# Antibody variants against a LysR family regulator

A tyrosine, one residue from the end of the target sequence, was the only aromatic residue in a site built from helices and adjoining loops. The target was a LysR family transcriptional regulator from Hyphomicrobiales, possibly a single domain of it, and the binder was an antibody Fv. All structures and binding changes were computational predictions of each variant's interface, and none was measured.

Target sequence: MDAEALNTFLTVYRQRGFSNAARVLNRTQPAISHRISLLEQELGIPLFERMSTGIALSQAGRVLLPYP

Starting antibody: VH: QVQLVQSGGGLVKPGGSLRLSCAASGFTLSNNYMSWIRQAPGKGLEWVSDIRPRGGYTEYADFVKGRLTISRDNVKNSMYLHMNSLRVEDTAVYYCARRWFGYNVWGQGTLVTVSA VL: EIVMTQSPGTLSLSPGETATLSCRASQMITGILVAWYQQRRGQAPRLLIYGASRRHTDTPDRFRGSGSGTDFILTISRLEPEDFAVYYCQYLRAGSSTFGQGTKLEIK

Here is the predicted structure of the unmutated complex.
């Protein structure tokens, strides 16, 4: 896992969605979704939970949030 | 309360078969990345196999390929290690464990002894 | 393939002292996937540290993890009798997980 993968994750969280993150990062939504999927496969854990009203961080996603 | 309770194991001759069981309580096993890890007597920890959440993709260490199979039963909230063509060097305590950013839940271990 | 090499193999100390356990990766790795375990005689391992430096639940604050890149350290301050055990570092990788060979911390 590298800094770009972490930045993609943080952008999805901060922008509250894959489409918004794709816009900010100047990438397609499928490319962002694929990169998050690869990160989740490397960790073996989901980082986001799908809700009827949007997405939220999983417990594992909270571990990846920046700390000082 | 989160725990993993193991059963199975025992003494078998080379070429024999066993099935190890690992029952989860306090969490849904199929939503978690689960592993088998072994430890030969007096030796260190050695990863054996994984089963991933939901889709159930499995991976195996090279030294067990073709002989050991991990599986999962979602109704019983359990996973299994099917062991075939056992060799003396497979003698170890086998642990099931839940993987997070480390193995945060471990079973109590099950001894498998392969001896002529 | 990434190899985790622990040193020393055995560390002999007295209660009250500070233990420094080293773990070296064969190449640069991310600390978020580095964990440390304690195994007391006759017991299953237990998670102490994850993410290289974060203490797992119920890990006493005298256990501190640090390091990045290829070099990771577990420091145990003010050793208690129950701390004399074997310690493993680990790099977690999807499809493969690599343990170090262990450091035995024994009473002098």
């Amino acid at each position: 896992m590298d800094a770009e993968a972490l930045n993609t994750f943080l952008t999805v969280y901060r922008q509250r969605g894959f489409s918004n993150a794709a816009r900010v990062l100047n990438r397609t939504q499928p490319a962002i979704s694929h990169r998050i999927s690869l990160l989740e496969q490397e960790l073996g854990i989901p980082l986001f939970e799908r809700m009827s009203t949007g997405i939220a961080l999983s417990q594992a996603g909270r571990v990846l949030l920046p700390y000082p | 309360q989160v725990q993993l309770v193991q059963s199975g194991g025992g003494l078998v001759k080379p070429g024999g078969s066993l099935r190890l069981s690992c029952a989860a309580s306090g969490f849904t096993l199929s939503n978690n990345y689960m592993s088998w890890i072994r430890q030969a007597p007096g030796k260190g920890l050695e990863w054996v196999s994984d089963i991933r959440p939901r889709g159930g993709y499995t991976e195996y260490a090279d030294f067990v390929k073709g002989r050991l199979t991990i599986s999962r039963d979602n109704v019983k909230n359990s996973m299994y290690l099917h062991m075939n063509s056992l060799r003396v060097e497979d003698t170890a305590v086998y642990y099931c464990a839940r993987r997070w950013f480390g193995y945060n839940v471990w079973g109590q271990g099950t001894l498998v002894t392969v001896s002529a | 393939e990434i190899v985790m090499t622990q040193s020393p193999g055995t560390l002999s100390l007295s209660p009250g002292e500070t233990a420094t356990l080293s773990c070296r990766a064969s190449q640069m790795i991310t600390g978020i996937l580095v964990a440390w375990y304690q195994q007391r005689r006759g017991q299953a391992p237990r998670l102490l540290i994850y993410g290289a430096s974060r203490r797992h639940t119920d890990t006493p604050d005298r256990f501190r993890g640090s390091g990045s890149g290829t070099d990771f350290i577990l420091t145990i301050s003010r050793l208690e009798p129950e701390d004399f055990a074997v310690y493993y570092c680990q790099y977690l990788r999807a499809g493969s997980s690599t343990f170090g060979q262990g450091t035995k911390l024994e009473i002098k």

Residues were numbered sequentially along each chain, without an antibody numbering scheme. Each mutant was built from and compared with the parent, meaning the best design up to that point.

## Heavy-chain W100F+F101L

Both changes reduced the size of neighboring aromatic side chains in CDR-H3. The starting design had no reliable pose, so neither old residue had assignable contacts. The modelled interface deteriorated. The mutant could not be placed with confidence either, leaving no structural explanation.

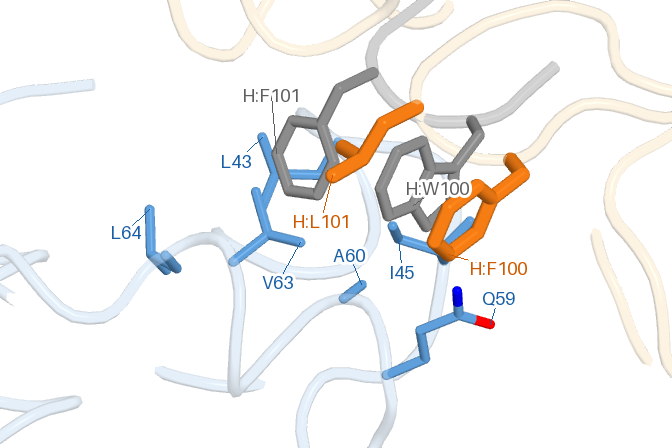
Heavy-chain W100F+F101L near target L43, I45, A60 and V63, with old side chains in gray, new ones in orange and target residues in blue. Dashes in these pictures mark polar contacts in a single prediction; the text follows the consensus of the predictions, so the two can differ.

## Heavy-chain R54N+W100G+F101L

This mutant removed a positive charge from CDR-H2 and both rings from the same CDR-H3 pair, all residues without known partners. It was a poorer predicted binder than the starting design. Its position on the target remained uncertain, and the three effects could not be separated.

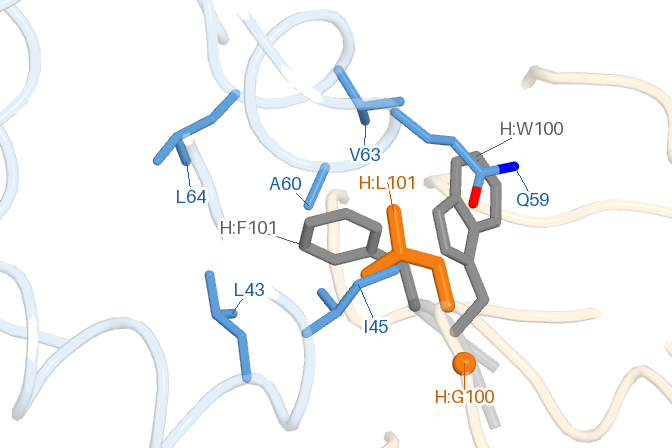
Heavy-chain W100G+F101L near target I45, Q59, A60 and V63.

## Heavy-chain F101M + light-chain L33V+A94K

A flexible methionine in CDR-H3 was combined with a shorter side chain in CDR-L1 and a lysine in CDR-L3, again with no parental contacts to consult. The combination was predicted to weaken binding, and no dependable pose emerged to show why. The starting design remained the parent.

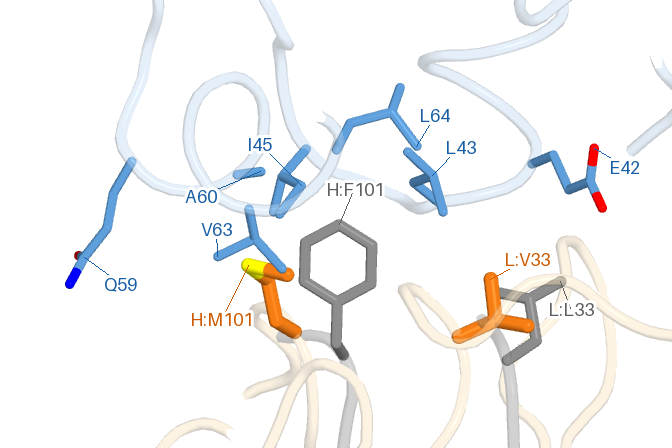
Heavy-chain F101M and light-chain L33V near target E42, L43, I45 and V63.

## Heavy-chain Y57R + light-chain T30R+L33F

Arginines entered CDR-H2 and CDR-L1, and a CDR-L1 leucine became phenylalanine. None of the old residues had an established contact. The modelled interface improved, and this mutant became the parent.

The antibody now had a defined pose. Light-chain R30 lay against target M1 and hydrogen-bonded to its backbone, while light-chain F33 packed on target E42 and L43. Heavy-chain R57 had no consistent partner. A long hydrogen-bond donor beside a broad hydrophobic ring may have anchored CDR-L1, although no change was tested alone.

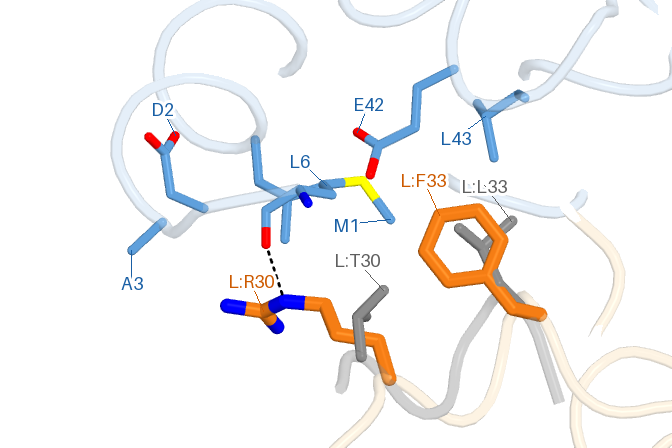
Light-chain T30R+L33F near target M1, D2, E42 and L43.

## Heavy-chain R99I

In the parent, this CDR-H3 arginine hydrogen-bonded to the backbone of target L43. Isoleucine was predicted to be damaging. The pose became unreliable, plausibly because a branched hydrocarbon side chain could not satisfy the backbone group that arginine had reached.

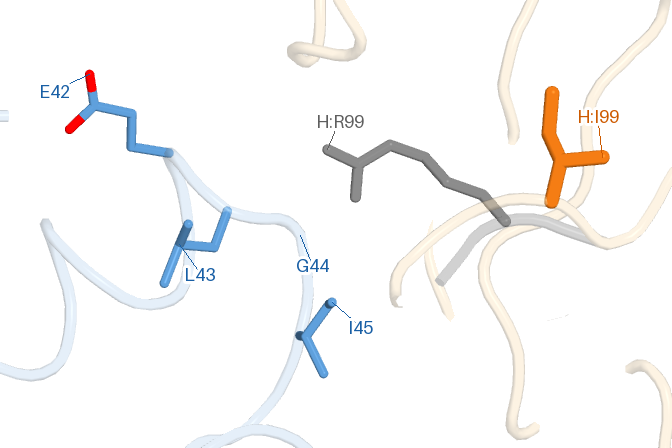
Heavy-chain R99I, overlaid on the parent's pose, near target L43, G44 and I45.

## Light-chain R54V

This CDR-L2 arginine rested on target V63 and formed a hydrogen bond with its backbone. Valine was predicted to be tolerated, with essentially no difference from the parent, which was retained. The new side chain gave up the V63 contacts and only grazed target Y67. The arginine's hydrogen bond therefore seemed to offer little net benefit.

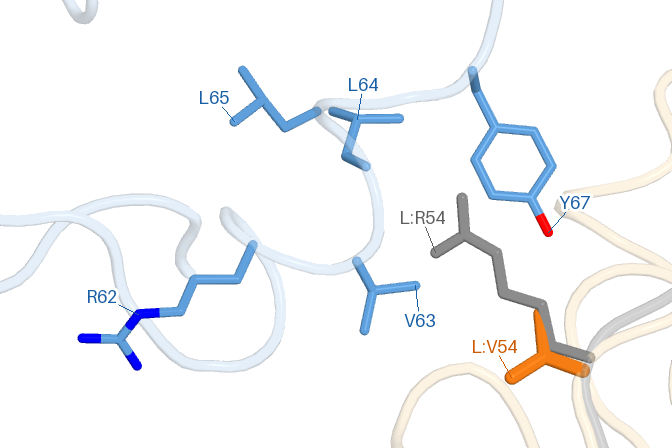
Light-chain R54V near target V63, L65 and Y67.

## Heavy-chain R99T+F101N + light-chain R30D

Heavy-chain R99 bonded to the backbone of target L43, and heavy-chain F101 packed on target I45, A60 and V63. Light-chain R30 held target M1. With all three replaced, the modelled interaction got much weaker and the pose was no longer dependable. Asparagine probably suited the hydrophobic patch poorly, while threonine and aspartate lacked arginine's reach, but their shares of the loss were unresolved.

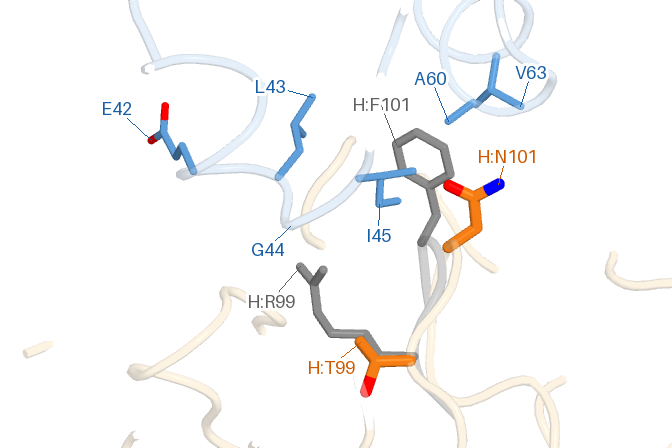
Heavy-chain R99T+F101N, overlaid on the parent's pose, near target L43, I45, A60 and V63.

## Heavy-chain R52D+R99H

R52 in CDR-H2 only brushed target Q41, whereas R99 supplied the hydrogen bond to the backbone of target L43. The pair of changes was predicted to be advantageous and was carried forward.

Heavy-chain H99 preserved that bond and added packing on target G44, while heavy-chain D52 had no persistent contact. A compact polar ring may have fitted well against glycine, which leaves the backbone accessible. A contribution from the charge reversal at position 52 could not be excluded.

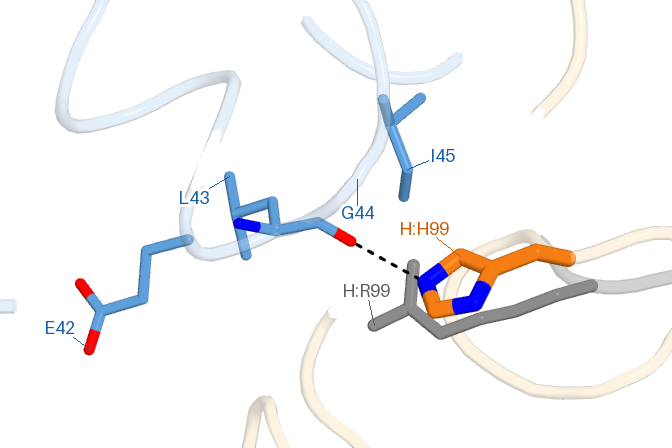
Heavy-chain R99H near target E42, L43, G44 and I45.

## Light-chain I32M

This CDR-L1 isoleucine packed against target M1 and L64. Methionine made the mutant a far poorer predicted binder, with no reliable placement. Since both residues are hydrophobic, shape was the likely issue: the branched, more rigid isoleucine may have filled the space in a way that a flexible chain could not.

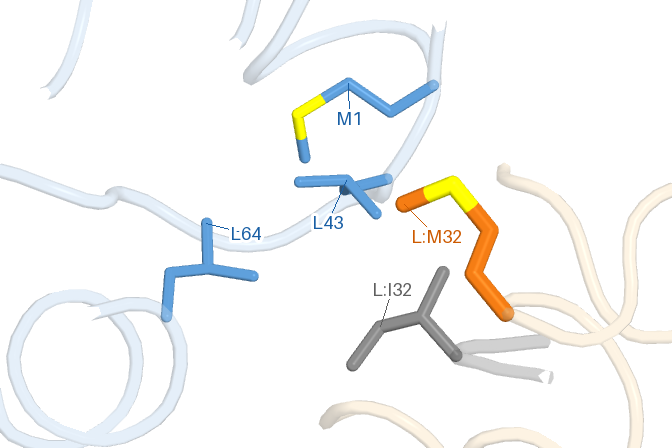
Light-chain I32M near target M1, L43 and L64.

## Heavy-chain Y33N + light-chain Y50N+R54E

Heavy-chain Y33 in CDR-H1 lay on target G44. Light-chain Y50, a framework residue, packed on target V63, as did light-chain R54, which also bonded to its backbone. The modelled interface deteriorated sharply, and the pose became uncertain. Because valine had been tolerated at light-chain position 54, the lost tyrosine rings or the new negative charge were likelier causes than the missing arginine.

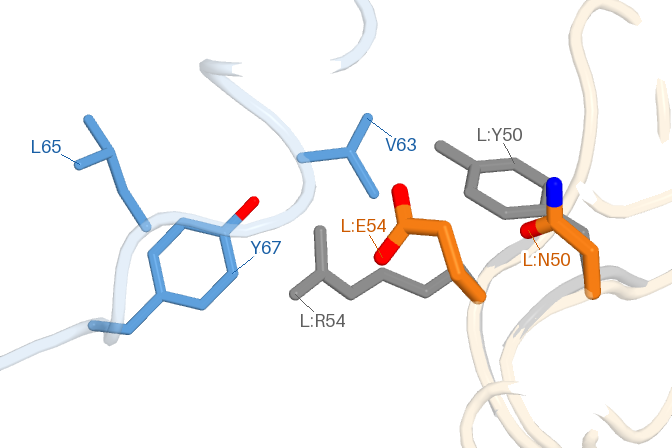
Light-chain Y50N+R54E, overlaid on the parent's pose, near target V63, L65 and Y67.

## Heavy-chain H99Y + light-chain Y50F+A94H

Heavy-chain H99 engaged target L43 and G44, light-chain Y50 touched target V63, and light-chain A94 shared a backbone-to-backbone hydrogen bond with target E42. These changes were predicted to weaken binding greatly. No trustworthy pose remained. Larger side chains at two close approaches to the target backbone may have caused crowding, although the lost hydroxyl of light-chain Y50 could also have mattered.

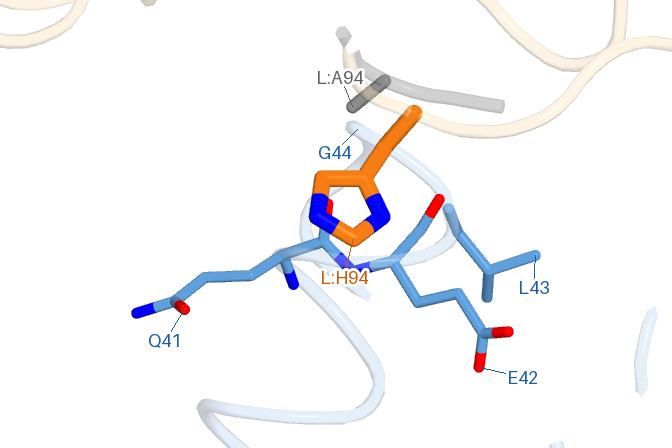
Light-chain A94H, overlaid on the parent's pose, near target Q41, E42 and L43.

## Light-chain L92A

This CDR-L3 leucine had no stable contact with the target. With alanine in its place, the modelled interaction got stronger, and the mutant became the parent.

A92 itself scarcely reached target L43, but heavy-chain Y33 gained packing on target Q41, I45 and P46. Heavy-chain H99 lost its bond to target L43, bonding to the G44 backbone in the new parent, and light-chain I32 lost contact with target L64. The effect thus appeared indirect, with reduced bulk perhaps letting the loops settle differently.

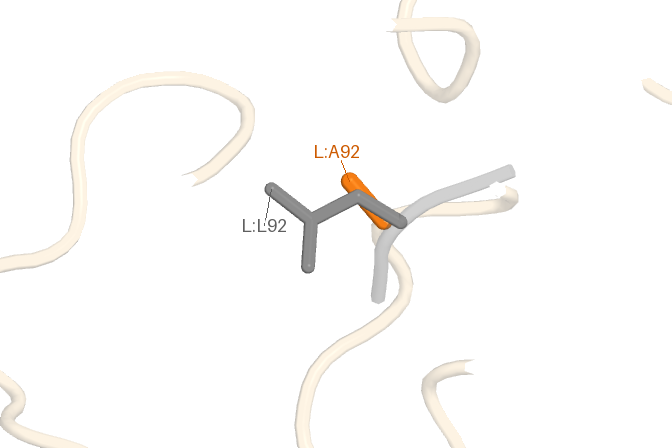
Light-chain L92A, with no target residue close enough to be drawn.

## Heavy-chain R57D + light-chain A92P+A94L

By this stage heavy-chain R57 packed on target Q41. Light-chain A92 grazed target L43, and light-chain A94 kept its backbone bond with target E42. The three changes were predicted to be severely damaging, and the antibody could not be positioned reliably. Proline and leucine may have distorted or crowded CDR-L3, and aspartate brought negative charge toward a stretch containing target E40 and E42.

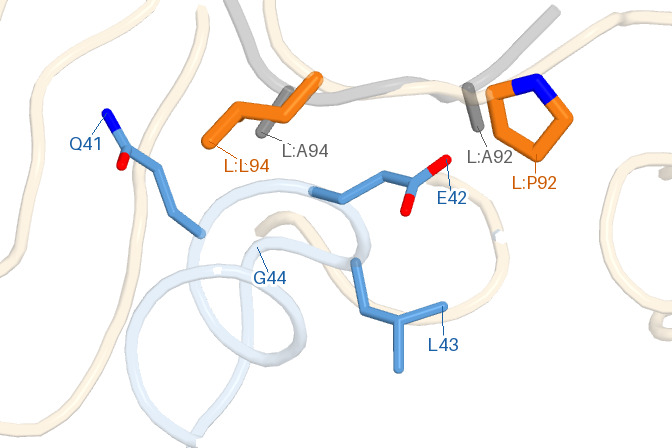
Light-chain A92P+A94L near target Q41, E42, L43 and G44.

## Heavy-chain F101W

The phenylalanine sat on the hydrophobic patch of target I45, A60 and V63. Tryptophan was predicted to weaken binding.

W101 packed on target L43, I45, V63 and L64 and hydrogen-bonded to the A60 backbone. However, light-chain I32 lost its packing on target L43, light-chain F33 on target M1, and light-chain R54 on target V63. The larger ring probably made its own contacts at the expense of the light chain's fit.

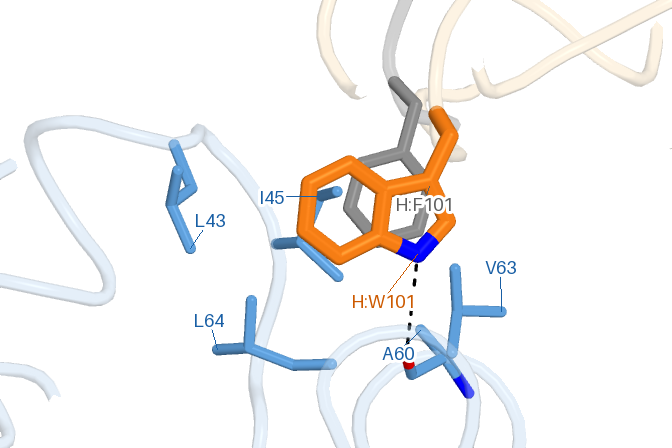
Heavy-chain F101W near target L43, I45, A60, V63 and L64.

## Heavy-chain P53W + light-chain A92F

Heavy-chain P53 in CDR-H2 had no steady partner, and light-chain A92 made only marginal contact with target L43. The doubly aromatic mutant was a much poorer predicted binder. Neither ring added appreciable contact, while heavy-chain Y33 lost target I45 and P46 and heavy-chain H99 stopped packing on target G44. This partly reversed the effect of L92A, consistent with a cost for bulk at position 92, though P53W may also have reshaped its loop.

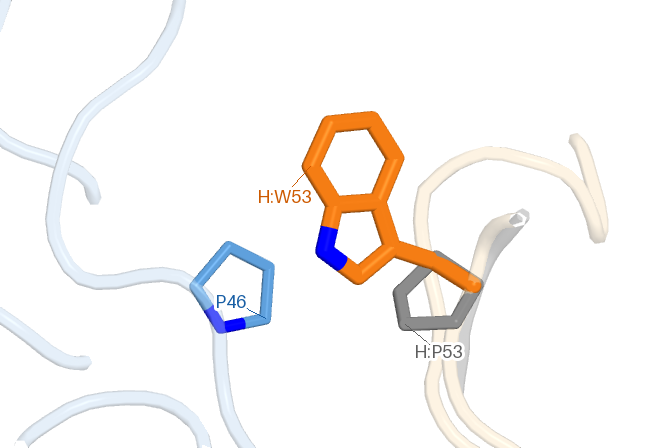
Heavy-chain P53W near target P46.

## Heavy-chain N31D+Y33M+H99G

In CDR-H1, N31 skimmed target P46 and Y33 covered target Q41, G44, I45 and P46. Heavy-chain H99 packed on target G44 and bonded to its backbone. The modelled interface deteriorated markedly, leaving no credible pose. Removing both rings that rested on target G44 was a plausible cause, but no single change could be blamed.

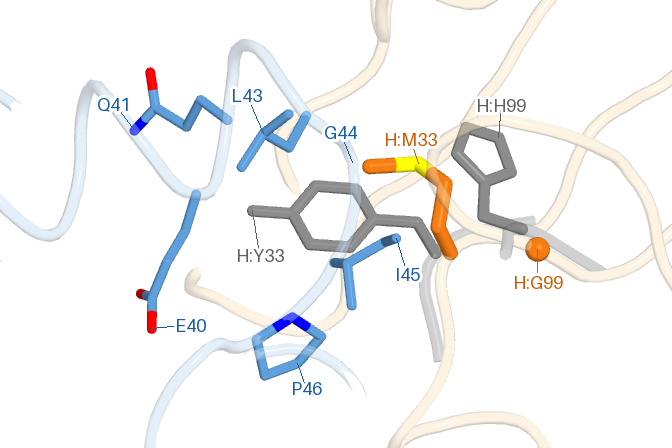
Heavy-chain Y33M+H99G, overlaid on the parent's pose, near target Q41, G44, I45 and P46.

## Heavy-chain Y33K

Here only the tyrosine spanning target Q41, G44, I45 and P46 was replaced. The modelled interaction got weaker. Lysine made just a glancing contact with target G44, and heavy-chain H99 switched its hydrogen bond from target G44 back to L43. Heavy-chain R57 and W100 lost packing on target Q41 and A60, respectively. A flat ring apparently covered this loop, and supported nearby contacts, better than a slender charged chain.

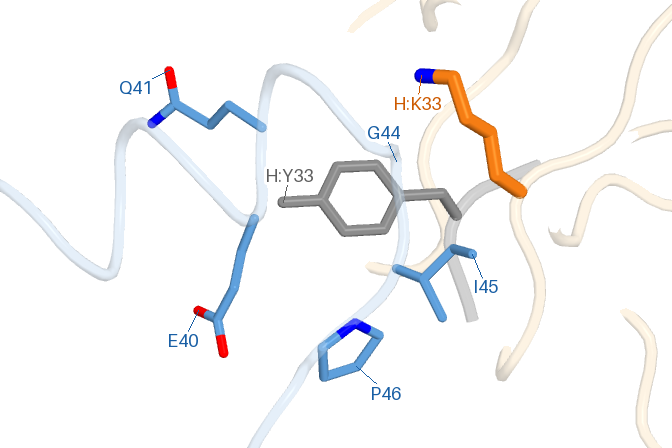
Heavy-chain Y33K near target Q41, G44, I45 and P46.

## Light-chain R54L

The CDR-L2 arginine still packed on target V63 and bonded to its backbone. Leucine was predicted to strengthen binding, and the change was kept. L54 exchanged those contacts for packing on target Y67. Valine had only grazed that residue in an earlier mutant, so leucine's extra length probably allowed useful hydrophobic contact.

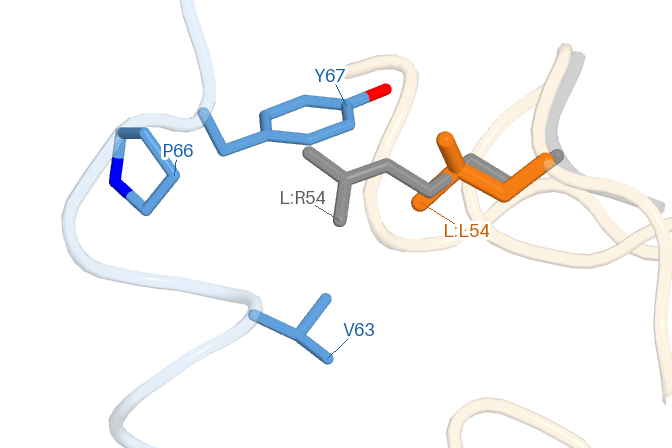
Light-chain R54L near target V63, P66 and Y67.

## The final design

The best design carried heavy-chain R52D+Y57R+R99H and light-chain T30R+L33F+R54L+L92A. It was a far better predicted binder than the starting antibody, with a confidently modelled interface.

Final antibody: VH: QVQLVQSGGGLVKPGGSLRLSCAASGFTLSNNYMSWIRQAPGKGLEWVSDIDPRGGRTEYADFVKGRLTISRDNVKNSMYLHMNSLRVEDTAVYYCARHWFGYNVWGQGTLVTVSA VL: EIVMTQSPGTLSLSPGETATLSCRASQMIRGIFVAWYQQRRGQAPRLLIYGASLRHTDTPDRFRGSGSGTDFILTISRLEPEDFAVYYCQYARAGSSTFGQGTKLEIK

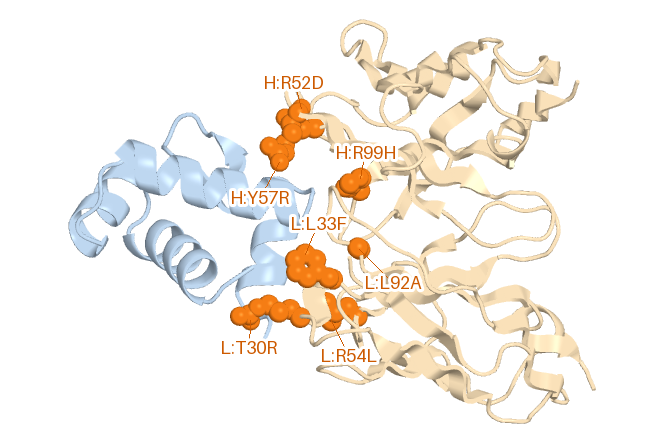
The final complex, with the target in pale blue, the antibody in pale orange and side chains that differ from the start as orange spheres.

## What the predictions favored

On the heavy chain, the predictions favored an aromatic ring at position 33 over target Q41 and G44 to P46, with R57 also resting on Q41. Position 99 suited a polar side chain able to reach the backbone of target L43 or G44, and histidine did so in the best design. Phenylalanine was preferred to tryptophan at position 101, against target I45, A60 and V63. Beside it, W100 packed on target Q59, A60 and V63, although it was never changed alone.

On the light chain, R30, branched I32 and aromatic F33 gathered around target M1, with the last two also covering L43. Y50 rested on target V63. Target Y67 received packing from light-chain I32 and L54 and hydrogen bonds from the backbones of G31, I32 and G51. In CDR-L3, R93 formed a salt bridge with target E42, A94 bonded to its backbone, and position 92 favored a small residue.

The predictions argued against methionine at light-chain position 32, isoleucine at heavy-chain position 99 and lysine at heavy-chain position 33. Added bulk at light-chain positions 92 and 94 was also disfavored, though only in combined changes. Overall, the predictions favored hydrophobic side chains sized to the surface and polar groups directed at exposed backbone, provided that neither displaced neighboring contacts.